# Reading a nanobody interface, variant by variant

The target is a DUF4406 domain-containing protein from Flavobacterium.

Target sequence: MKKKLYIAGKVTGLPQEDVSQKFAYAAKFFEQKGFAPVNPIQVVDNVNATWQEAMKKCIAALMECDAVFVLPDALQSKGAKLELKLARKMGIPAFESGWLLCKHFEK

Starting nanobody, numbered sequentially along the chain: QVQLVESGGGLVQAGGSLRLSCAASGFTISKYPVYWYRQAPGKEREWVAAIWGGTGSTEYADSVKGRFTISRDNAKNTVYLQMNSLKPEDTAVYYCYVLSPNEYWGQGTQVTVSA

Backbone model:
Amino acid sequence: MKKKLYIAGKVTGLPQEDVSQKFAYAAKFFEQKGFAPVNPIQVVDNVNATWQEAMKKCIAALMECDAVFVLPDALQSKGAKLELKLARKMGIPAFESGWLLCKHFEK
Amino acid sequence: QVQLVESGGGLVQAGGSLRLSCAASGFTISKYPVYWYRQAPGKEREWVAAIWGGTGSTEYADSVKGRFTISRDNAKNTVYLQMNSLKPEDTAVYYCYVLSPNEYWGQGTQVTVSA
Repeated sequence: MKKKLYIAGKVTGLPQEDVSQKFAYAAKFFEQKGFAPVNPIQVVDNVNATWQEAMKKCIAALMECDAVFVLPDALQSKGAKLELKLARKMGIPAFESGWLLCKHFEK
Repeated sequence: QVQLVESGGGLVQAGGSLRLSCAASGFTISKYPVYWYRQAPGKEREWVAAIWGGTGSTEYADSVKGRFTISRDNAKNTVYLQMNSLKPEDTAVYYCYVLSPNEYWGQGTQVTVSA
């Protein structure tokens, strides 16, 4: 089966159109490389979700992923920083480079 | 062949300004998100700013908001970073970056801000 990749990035404090585009472009890159990207915006699928509701859904999705791709602005997001800390403790590798992520999964 | 080439770096006194350029060849830069990163000696690479494909909406790191402006010139296939009110902590090699349609990094341009 395709490797699942959680896309971590900043959501709060940004216009919804920009957020959707950011995650969609990252997802498209990894789909073209044969991965199954997990887009947090689609996972939550509720613009009215509380931060806690969204984080619960996102953490559940993250726990099913083989790796995390770290978008440029992730480290300025409270939610993304929490996700990255959890990934590290759970042994889920995180990558700031798409090339390094892809290389990690080559045989 | 796809290339991203940064230029415009140099030495400037604190409080001064510089304008960096990221010229693209081999693809249409305005269709995709373009990011600026920087890396200071002995530090990890830090994201600075982004301009989104299509719309041209912008996003900035907290450390540079109000001082830096990212923009683009579609006719020249070039993205710019206007850096005002420069501080010594802005000293770094600045890179432009594109993930889609494929991942590309520029070679970097040095910015040095003296006290």

Every structure and outcome here reflects a computer prediction of the interface, not a laboratory measurement.

## Across the three binding loops

Q: What happens when the binder takes p.Tyr35Phe in CDR1, p.Ser57Met in CDR2 and p.Leu99Lys in CDR3?

A: The variant scores below the starting design, which remains the baseline. The substitutions strip the hydroxyl from a ring resting on target Pro72, remove a serine that hydrogen-bonds to target Asp18, and replace the leucine against target Ala26, Phe29 and Phe69 with a charged residue. Any could matter, and the variant cannot be placed reliably on the target.

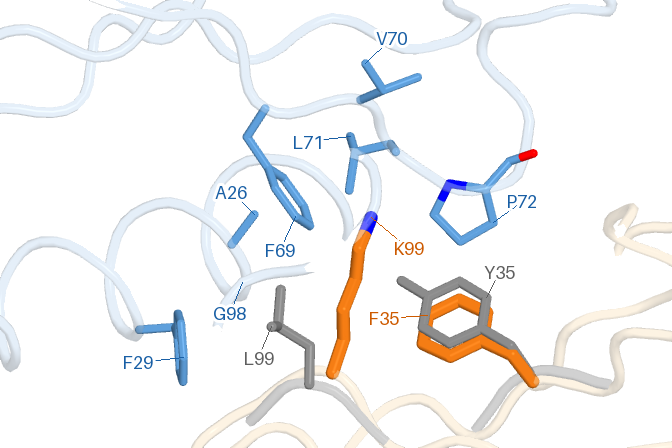
Substitutions p.Leu99Lys and p.Tyr35Phe are overlaid on the earlier pose near target Phe29, Phe69 and Pro72, with old side chains gray, new ones orange and target residues blue. Each close-up shows one of several predicted models, with close polar atoms joined by dashes; the text goes by what most predictions agree on, which may be fewer bonds.

Q: How do p.Tyr35Gly, p.Glu59Asp and p.Leu99Met fare together?

A: They are predicted to be harmful, and the binding geometry is uncertain. Glycine leaves no side chain for target Pro72, and methionine offers the Phe29 patch a more flexible partner. In CDR2, aspartate shortens the reach toward target Leu14 while keeping a negative charge that lay near target Asp73. These effects cannot be separated.

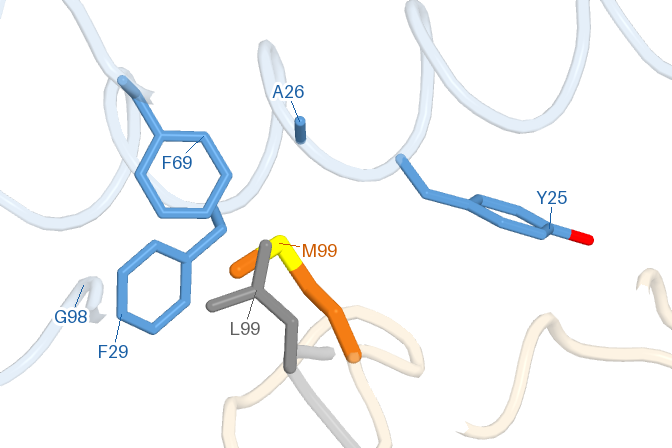
Substitution p.Leu99Met is shown with target Ala26, Phe29 and Phe69.

Q: What does p.Gly53Thr do in CDR2?

A: It scores above the baseline and is carried forward. Glycine bonded to target Gln21 through its backbone. Threonine hydrogen-bonds to that residue and also lies against target Tyr25, a helical turn away. Its pairing of hydroxyl and methyl groups may suit this partly polar, partly aromatic spot.

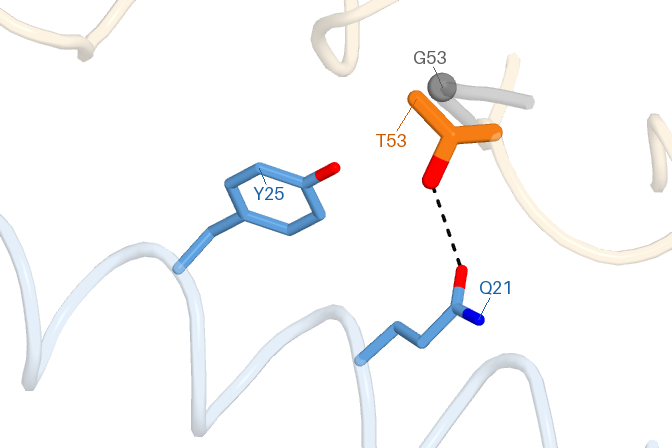
Substitution p.Gly53Thr appears beside target Gln21 and Tyr25.

## CDR3 beside the target helix

Q: What follows from p.Ser100Asn?

A: A weaker binder is expected. Serine only grazed target Tyr25, whereas the longer asparagine rests against it and hydrogen-bonds to its backbone. The added contacts do not explain the decline.

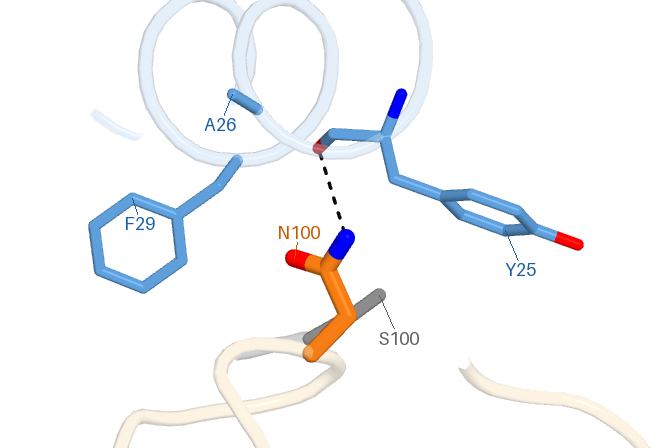
Substitution p.Ser100Asn is drawn with target Tyr25, Ala26 and Phe29.

Q: And p.Pro101Leu, one position along?

A: This variant scores far below the baseline. Proline merely brushed target Phe29, Gln32 and Lys33, but its ring restricts the backbone and may steady CDR3 in this particular sequence. With no dependable model of the new complex, that remains a guess.

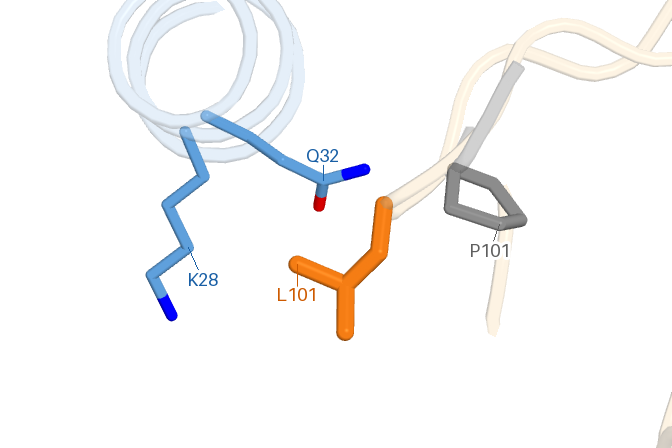
Substitution p.Pro101Leu is shown near target Lys28 and Gln32.

## Binder position 35 and the surrounding loops

Q: What is the effect of p.Tyr35Asp?

A: It is predicted to be very harmful. Tyrosine lay against target Pro72, and aromatic rings pair well with proline. A short, charged aspartate probably cannot supply that surface, though its own placement is unresolved.

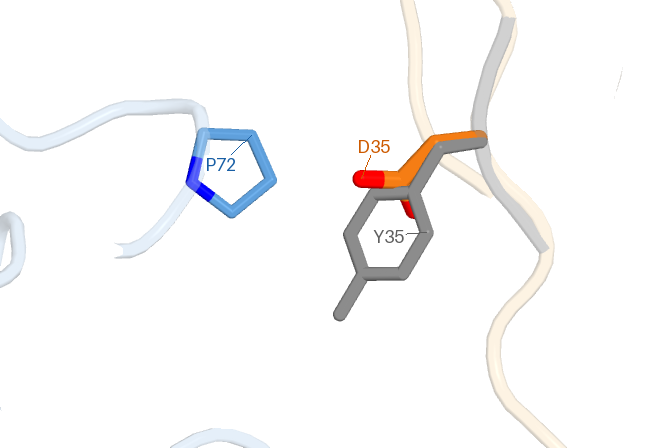
Substitution p.Tyr35Asp is overlaid on the earlier pose beside target Pro72.

Q: What about p.Tyr32Ala and p.Tyr35Trp in CDR1, with p.Gly54Tyr in CDR2?

A: The combination scores below the baseline, with no trustworthy arrangement on the target. Alanine removes a ring that met target Tyr25, and tryptophan enlarges the one at target Pro72. Tyrosine adds bulk where the glycine backbone bonded to target Gln21. Lost packing and crowding are both plausible causes.

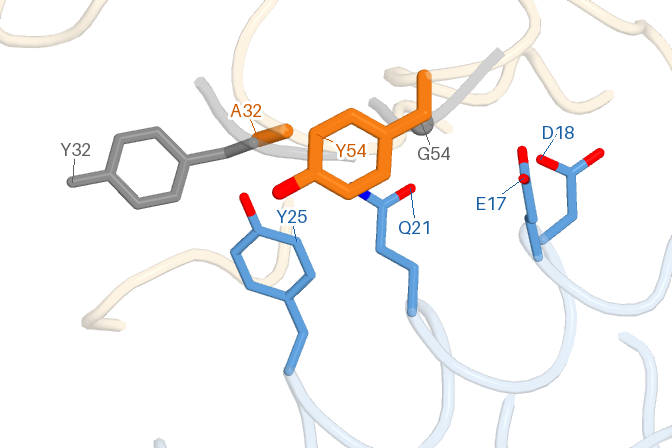
Substitutions p.Gly54Tyr and p.Tyr32Ala appear with target Glu17, Asp18, Gln21 and Tyr25.

Q: How does the binder respond to p.Tyr35Arg, p.Gly54Tyr and p.Leu99Trp?

A: It is expected to be a much weaker binder. A flexible cation replaces the ring on target Pro72, while large aromatics replace the residues facing target Gln21 and the Phe29 patch. The new contacts are unclear, and no single substitution can take the blame.

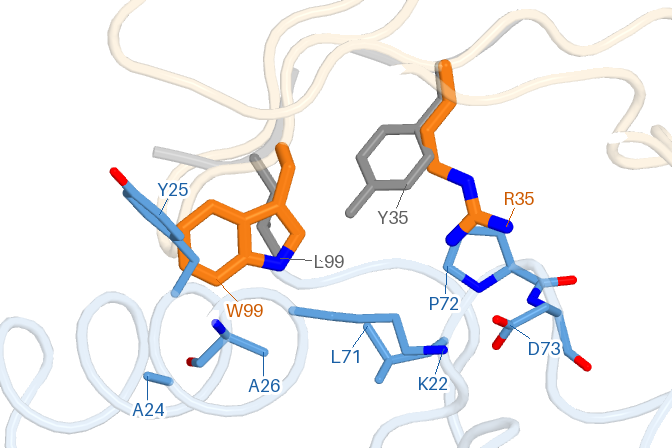
Substitutions p.Leu99Trp and p.Tyr35Arg are overlaid on the earlier pose near target Tyr25, Ala26 and Pro72.

Q: Where does p.Tyr35Thr land on its own?

A: It scores below the baseline, and its fit is uncertain. Threonine is neutral, so unwanted charge cannot be the whole story at this position. Like aspartate, it probably lacks the reach and flat face to cover target Pro72.

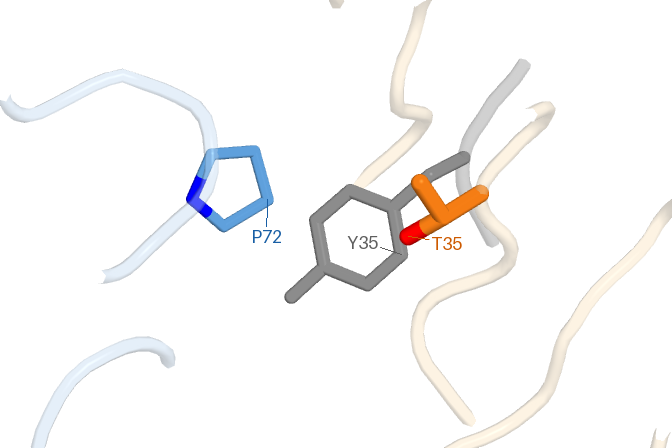
Substitution p.Tyr35Thr is drawn beside target Pro72.

## Along the helix from target Glu17 to Gln32

Q: What comes of combining p.Trp52Tyr and p.Gly54Val in CDR2 with p.Pro101Leu in CDR3?

A: The variant scores far above the baseline and replaces it. Binder Tyr52 keeps tryptophan's contacts with target Leu14 and Lys22 and adds Asp18. Binder Val54 nestles against target Glu17 and Gln21, and its backbone bonds to Asp18 instead of Gln21. Further along, binder Leu101 meets target Lys28 and Gln32, with a backbone hydrogen bond to the latter. Such aliphatic side chains can lie along the carbon stems of polar residues.

Elsewhere, binder Ser57 shifts its packing from target Asp18 to Pro15, binder Tyr97 reaches target Pro72, and binder Thr53 leaves target Tyr25. No substitution earns the credit alone. Since p.Pro101Leu by itself scored far below the same baseline, its effect may depend on its companions.

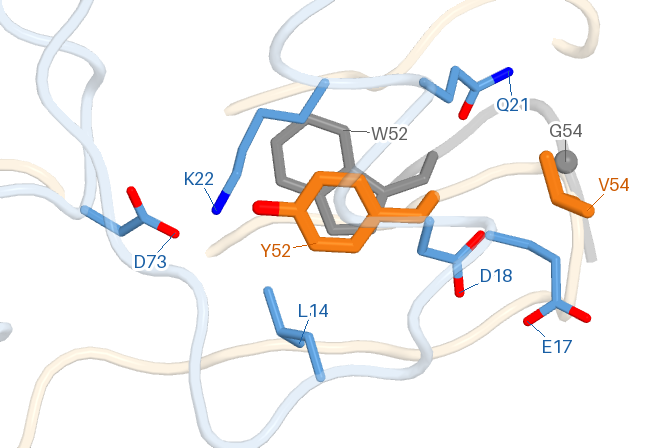
Substitutions p.Trp52Tyr and p.Gly54Val are shown among target Leu14, Glu17, Asp18, Gln21 and Lys22.

Q: What does p.Pro33Ala do in CDR1?

A: It is predicted to be harmful. Proline sat against target Gln21 and Tyr25, while alanine makes no lasting contact. The backbone bond from binder Lys31 to target Tyr25 also disappears, as does the salt bridge from binder Glu59 to target Lys10, suggesting that proline helps position more than itself.

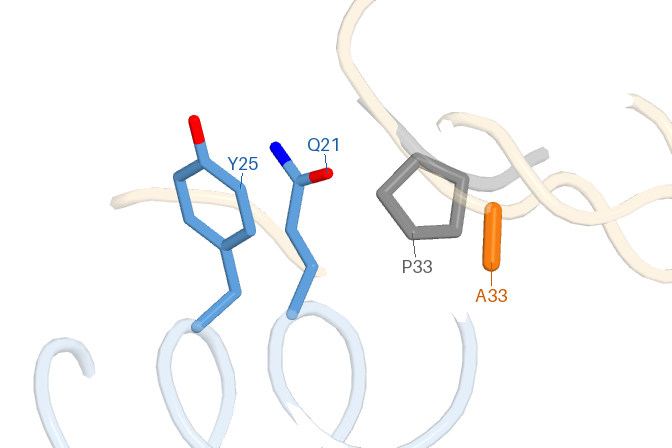
Substitution p.Pro33Ala appears with target Gln21 and Tyr25.

Q: How does p.Tyr52Met compare?

A: A much weaker binder is expected. Methionine still touches target Asp18 and Lys22 but loses Leu14. A broad, rigid ring seems better able to span the target's helix and the loop before it.

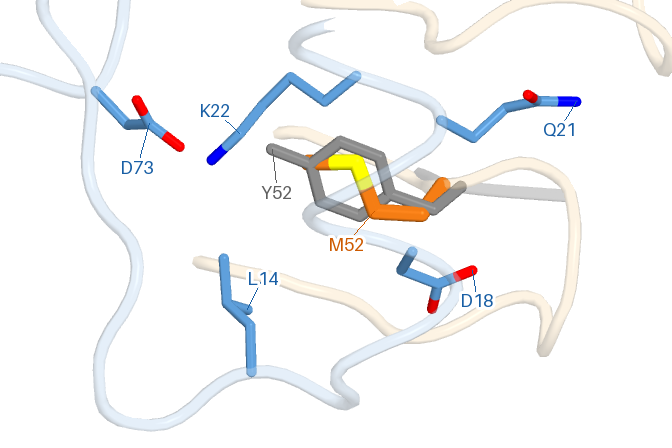
Substitution p.Tyr52Met is drawn with target Leu14, Asp18, Lys22 and Asp73.

Q: What happens with p.Ser100Leu in CDR3?

A: It scores far below the baseline. Serine skimmed target Tyr25 and Phe29, and leucine skims only Phe29. Binder Asn102 gains a hydrogen bond to target Lys33, but binder Tyr97, Leu99 and Leu101 lose their packing with target Pro72, Phe69 and Lys28, respectively. The hydrophobic bulk may displace the loop.

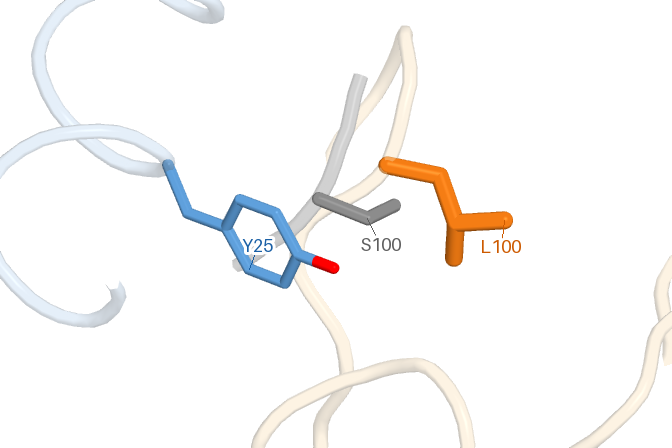
Substitution p.Ser100Leu is shown near target Tyr25.

Q: And p.Leu99Trp by itself?

A: This is predicted to be very harmful. Leucine fitted among target Ala26 and Phe29 on the helix and Phe69 on a strand. Tryptophan is also hydrophobic, so size or shape is the likely problem, although the modelled complex is too uncertain to confirm it.

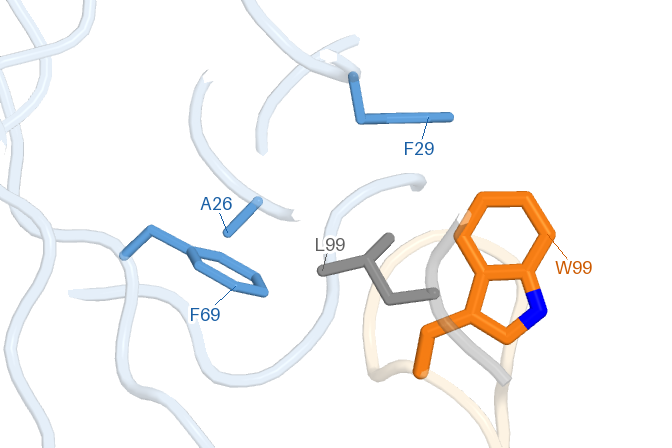
Substitution p.Leu99Trp appears with target Ala26, Phe29 and Phe69.

## Around target Asp18, Gln21 and Tyr25

Q: What is the result of p.Ser57Thr in CDR2?

A: The variant scores below the baseline. Threonine keeps serine's contact with target Pro15 but loses the hydrogen bond to target Asp18. Its extra methyl group may turn the hydroxyl away from that acid.

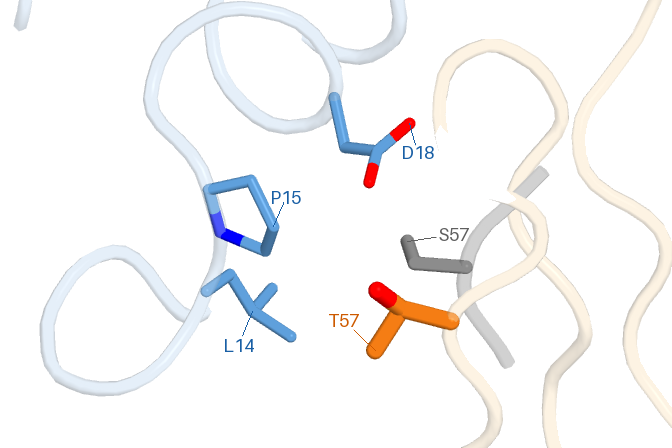
Substitution p.Ser57Thr is drawn beside target Leu14, Pro15 and Asp18.

Q: What about p.Thr53Gly, which restores the starting residue?

A: It is predicted to be helpful, and this variant becomes the baseline. Glycine gives up threonine's hydrogen bonds to target Gln21 and hardly meets the target. However, binder Val54 gains packing with target Asp18, binder Pro33 trades target Tyr25 for Lys22, and the backbone bond of binder Lys31 moves from target Tyr25 to Gln21. Threonine had already lost its Tyr25 contact, so the remodelled loop may now profit more from flexibility.

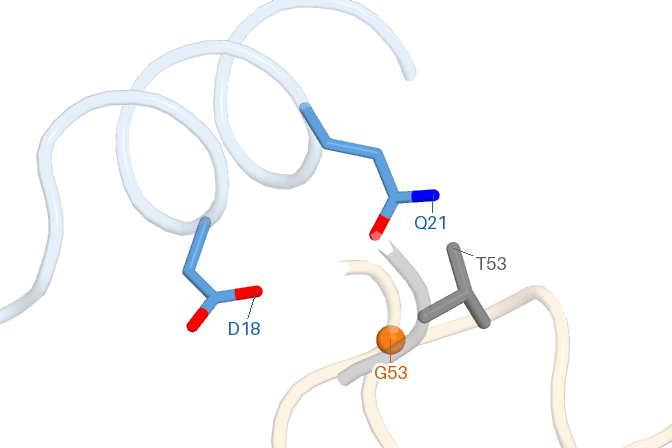
Substitution p.Thr53Gly is shown with target Asp18 and Gln21.

Q: How does p.Lys31Leu fare in CDR1?

A: It is predicted to be harmless, scoring about level with the baseline, and is not kept. Both residues bond to target Gln21 through the backbone, which probably explains why the side chain matters little.

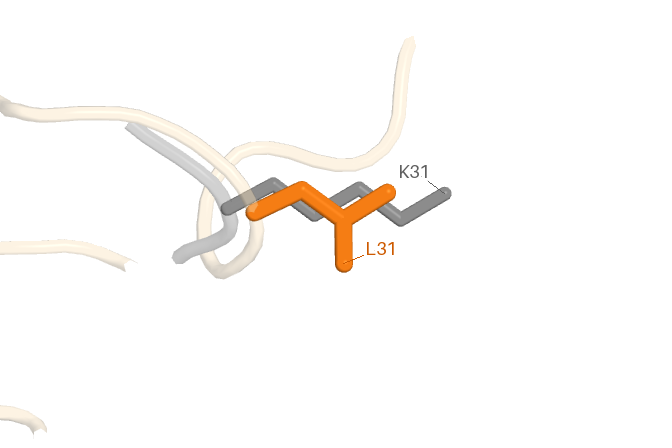
Substitution p.Lys31Leu appears with no target residue close enough to draw.

Q: What do p.Gly53Leu, p.Val54Arg and p.Leu99Phe do together?

A: They score far below the baseline and yield no reliable binding geometry. Leucine adds bulk near target Asp18 and Gln21, and phenylalanine may crowd the Phe29 patch. Arginine could complement target Glu17 and Asp18 in charge, but it is much longer than the valine that fitted there. The individual contributions are unknown.

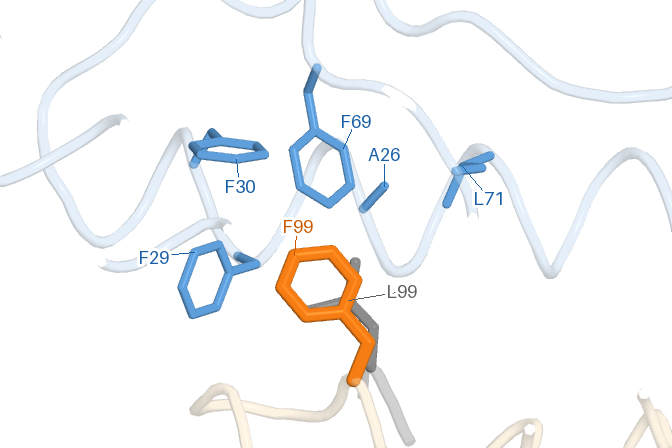
Substitution p.Leu99Phe is drawn among target Ala26, Phe29, Phe30, Phe69 and Leu71.

Q: What does p.Ser100Asn do on this baseline?

A: It scores about the same, so serine stays. Asparagine again turns a glancing contact with target Tyr25 into a fuller one without predicted benefit. Its earlier cost apparently depended on the surrounding sequence.

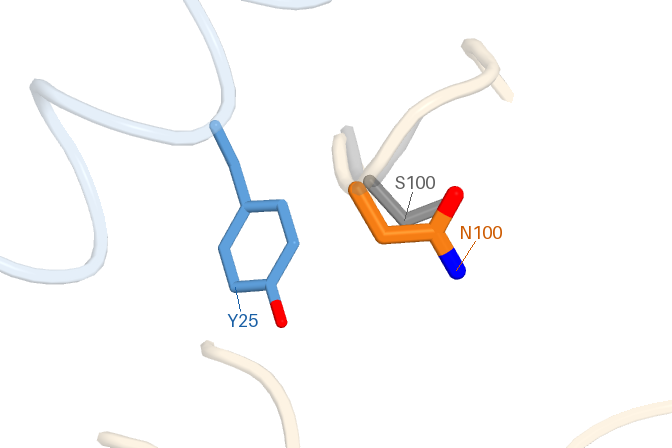
Substitution p.Ser100Asn is shown beside target Tyr25.

## The whole interface

The best design carries p.Trp52Tyr, p.Gly54Val and p.Pro101Leu. Its interface is modelled with confidence, and it is expected to be a much stronger binder than the starting nanobody.

Final sequence: QVQLVESGGGLVQAGGSLRLSCAASGFTISKYPVYWYRQAPGKEREWVAAIYGVTGSTEYADSVKGRFTISRDNAKNTVYLQMNSLKPEDTAVYYCYVLSLNEYWGQGTQVTVSA

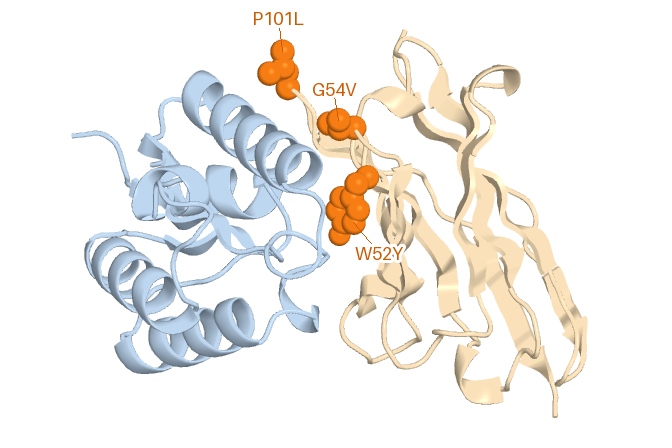
The final complex shows the target in pale blue and the binder in pale orange, with side chains that differ from the start as orange spheres.

The predictions favor aromatic rings around target Pro72, supplied by binder Tyr35, Tyr37, Trp47 and Tyr97, and leucine at binder position 99 for the hydrophobic patch of target Ala26, Phe29 and Phe69. Nearby, binder Leu101 rests on target Lys28, while binder Glu103, never varied, hydrogen-bonds to the backbone of target Gly98 and Trp99.

Around target Asp18, they favor a ring at binder position 52, where tyrosine now also hydrogen-bonds to target Asp73, alongside flexible Gly53, compact Val54 and the hydroxyls of Thr55 and Ser57. Binder Tyr32 and Pro33 cover the middle of the helix.

They disfavor small or charged replacements for binder Tyr35, tryptophan at 99, leucine at 100, methionine at 52, alanine at 33 and threonine at 57. Choices at binder positions 53 and 101 are best judged together with the rest of the loops.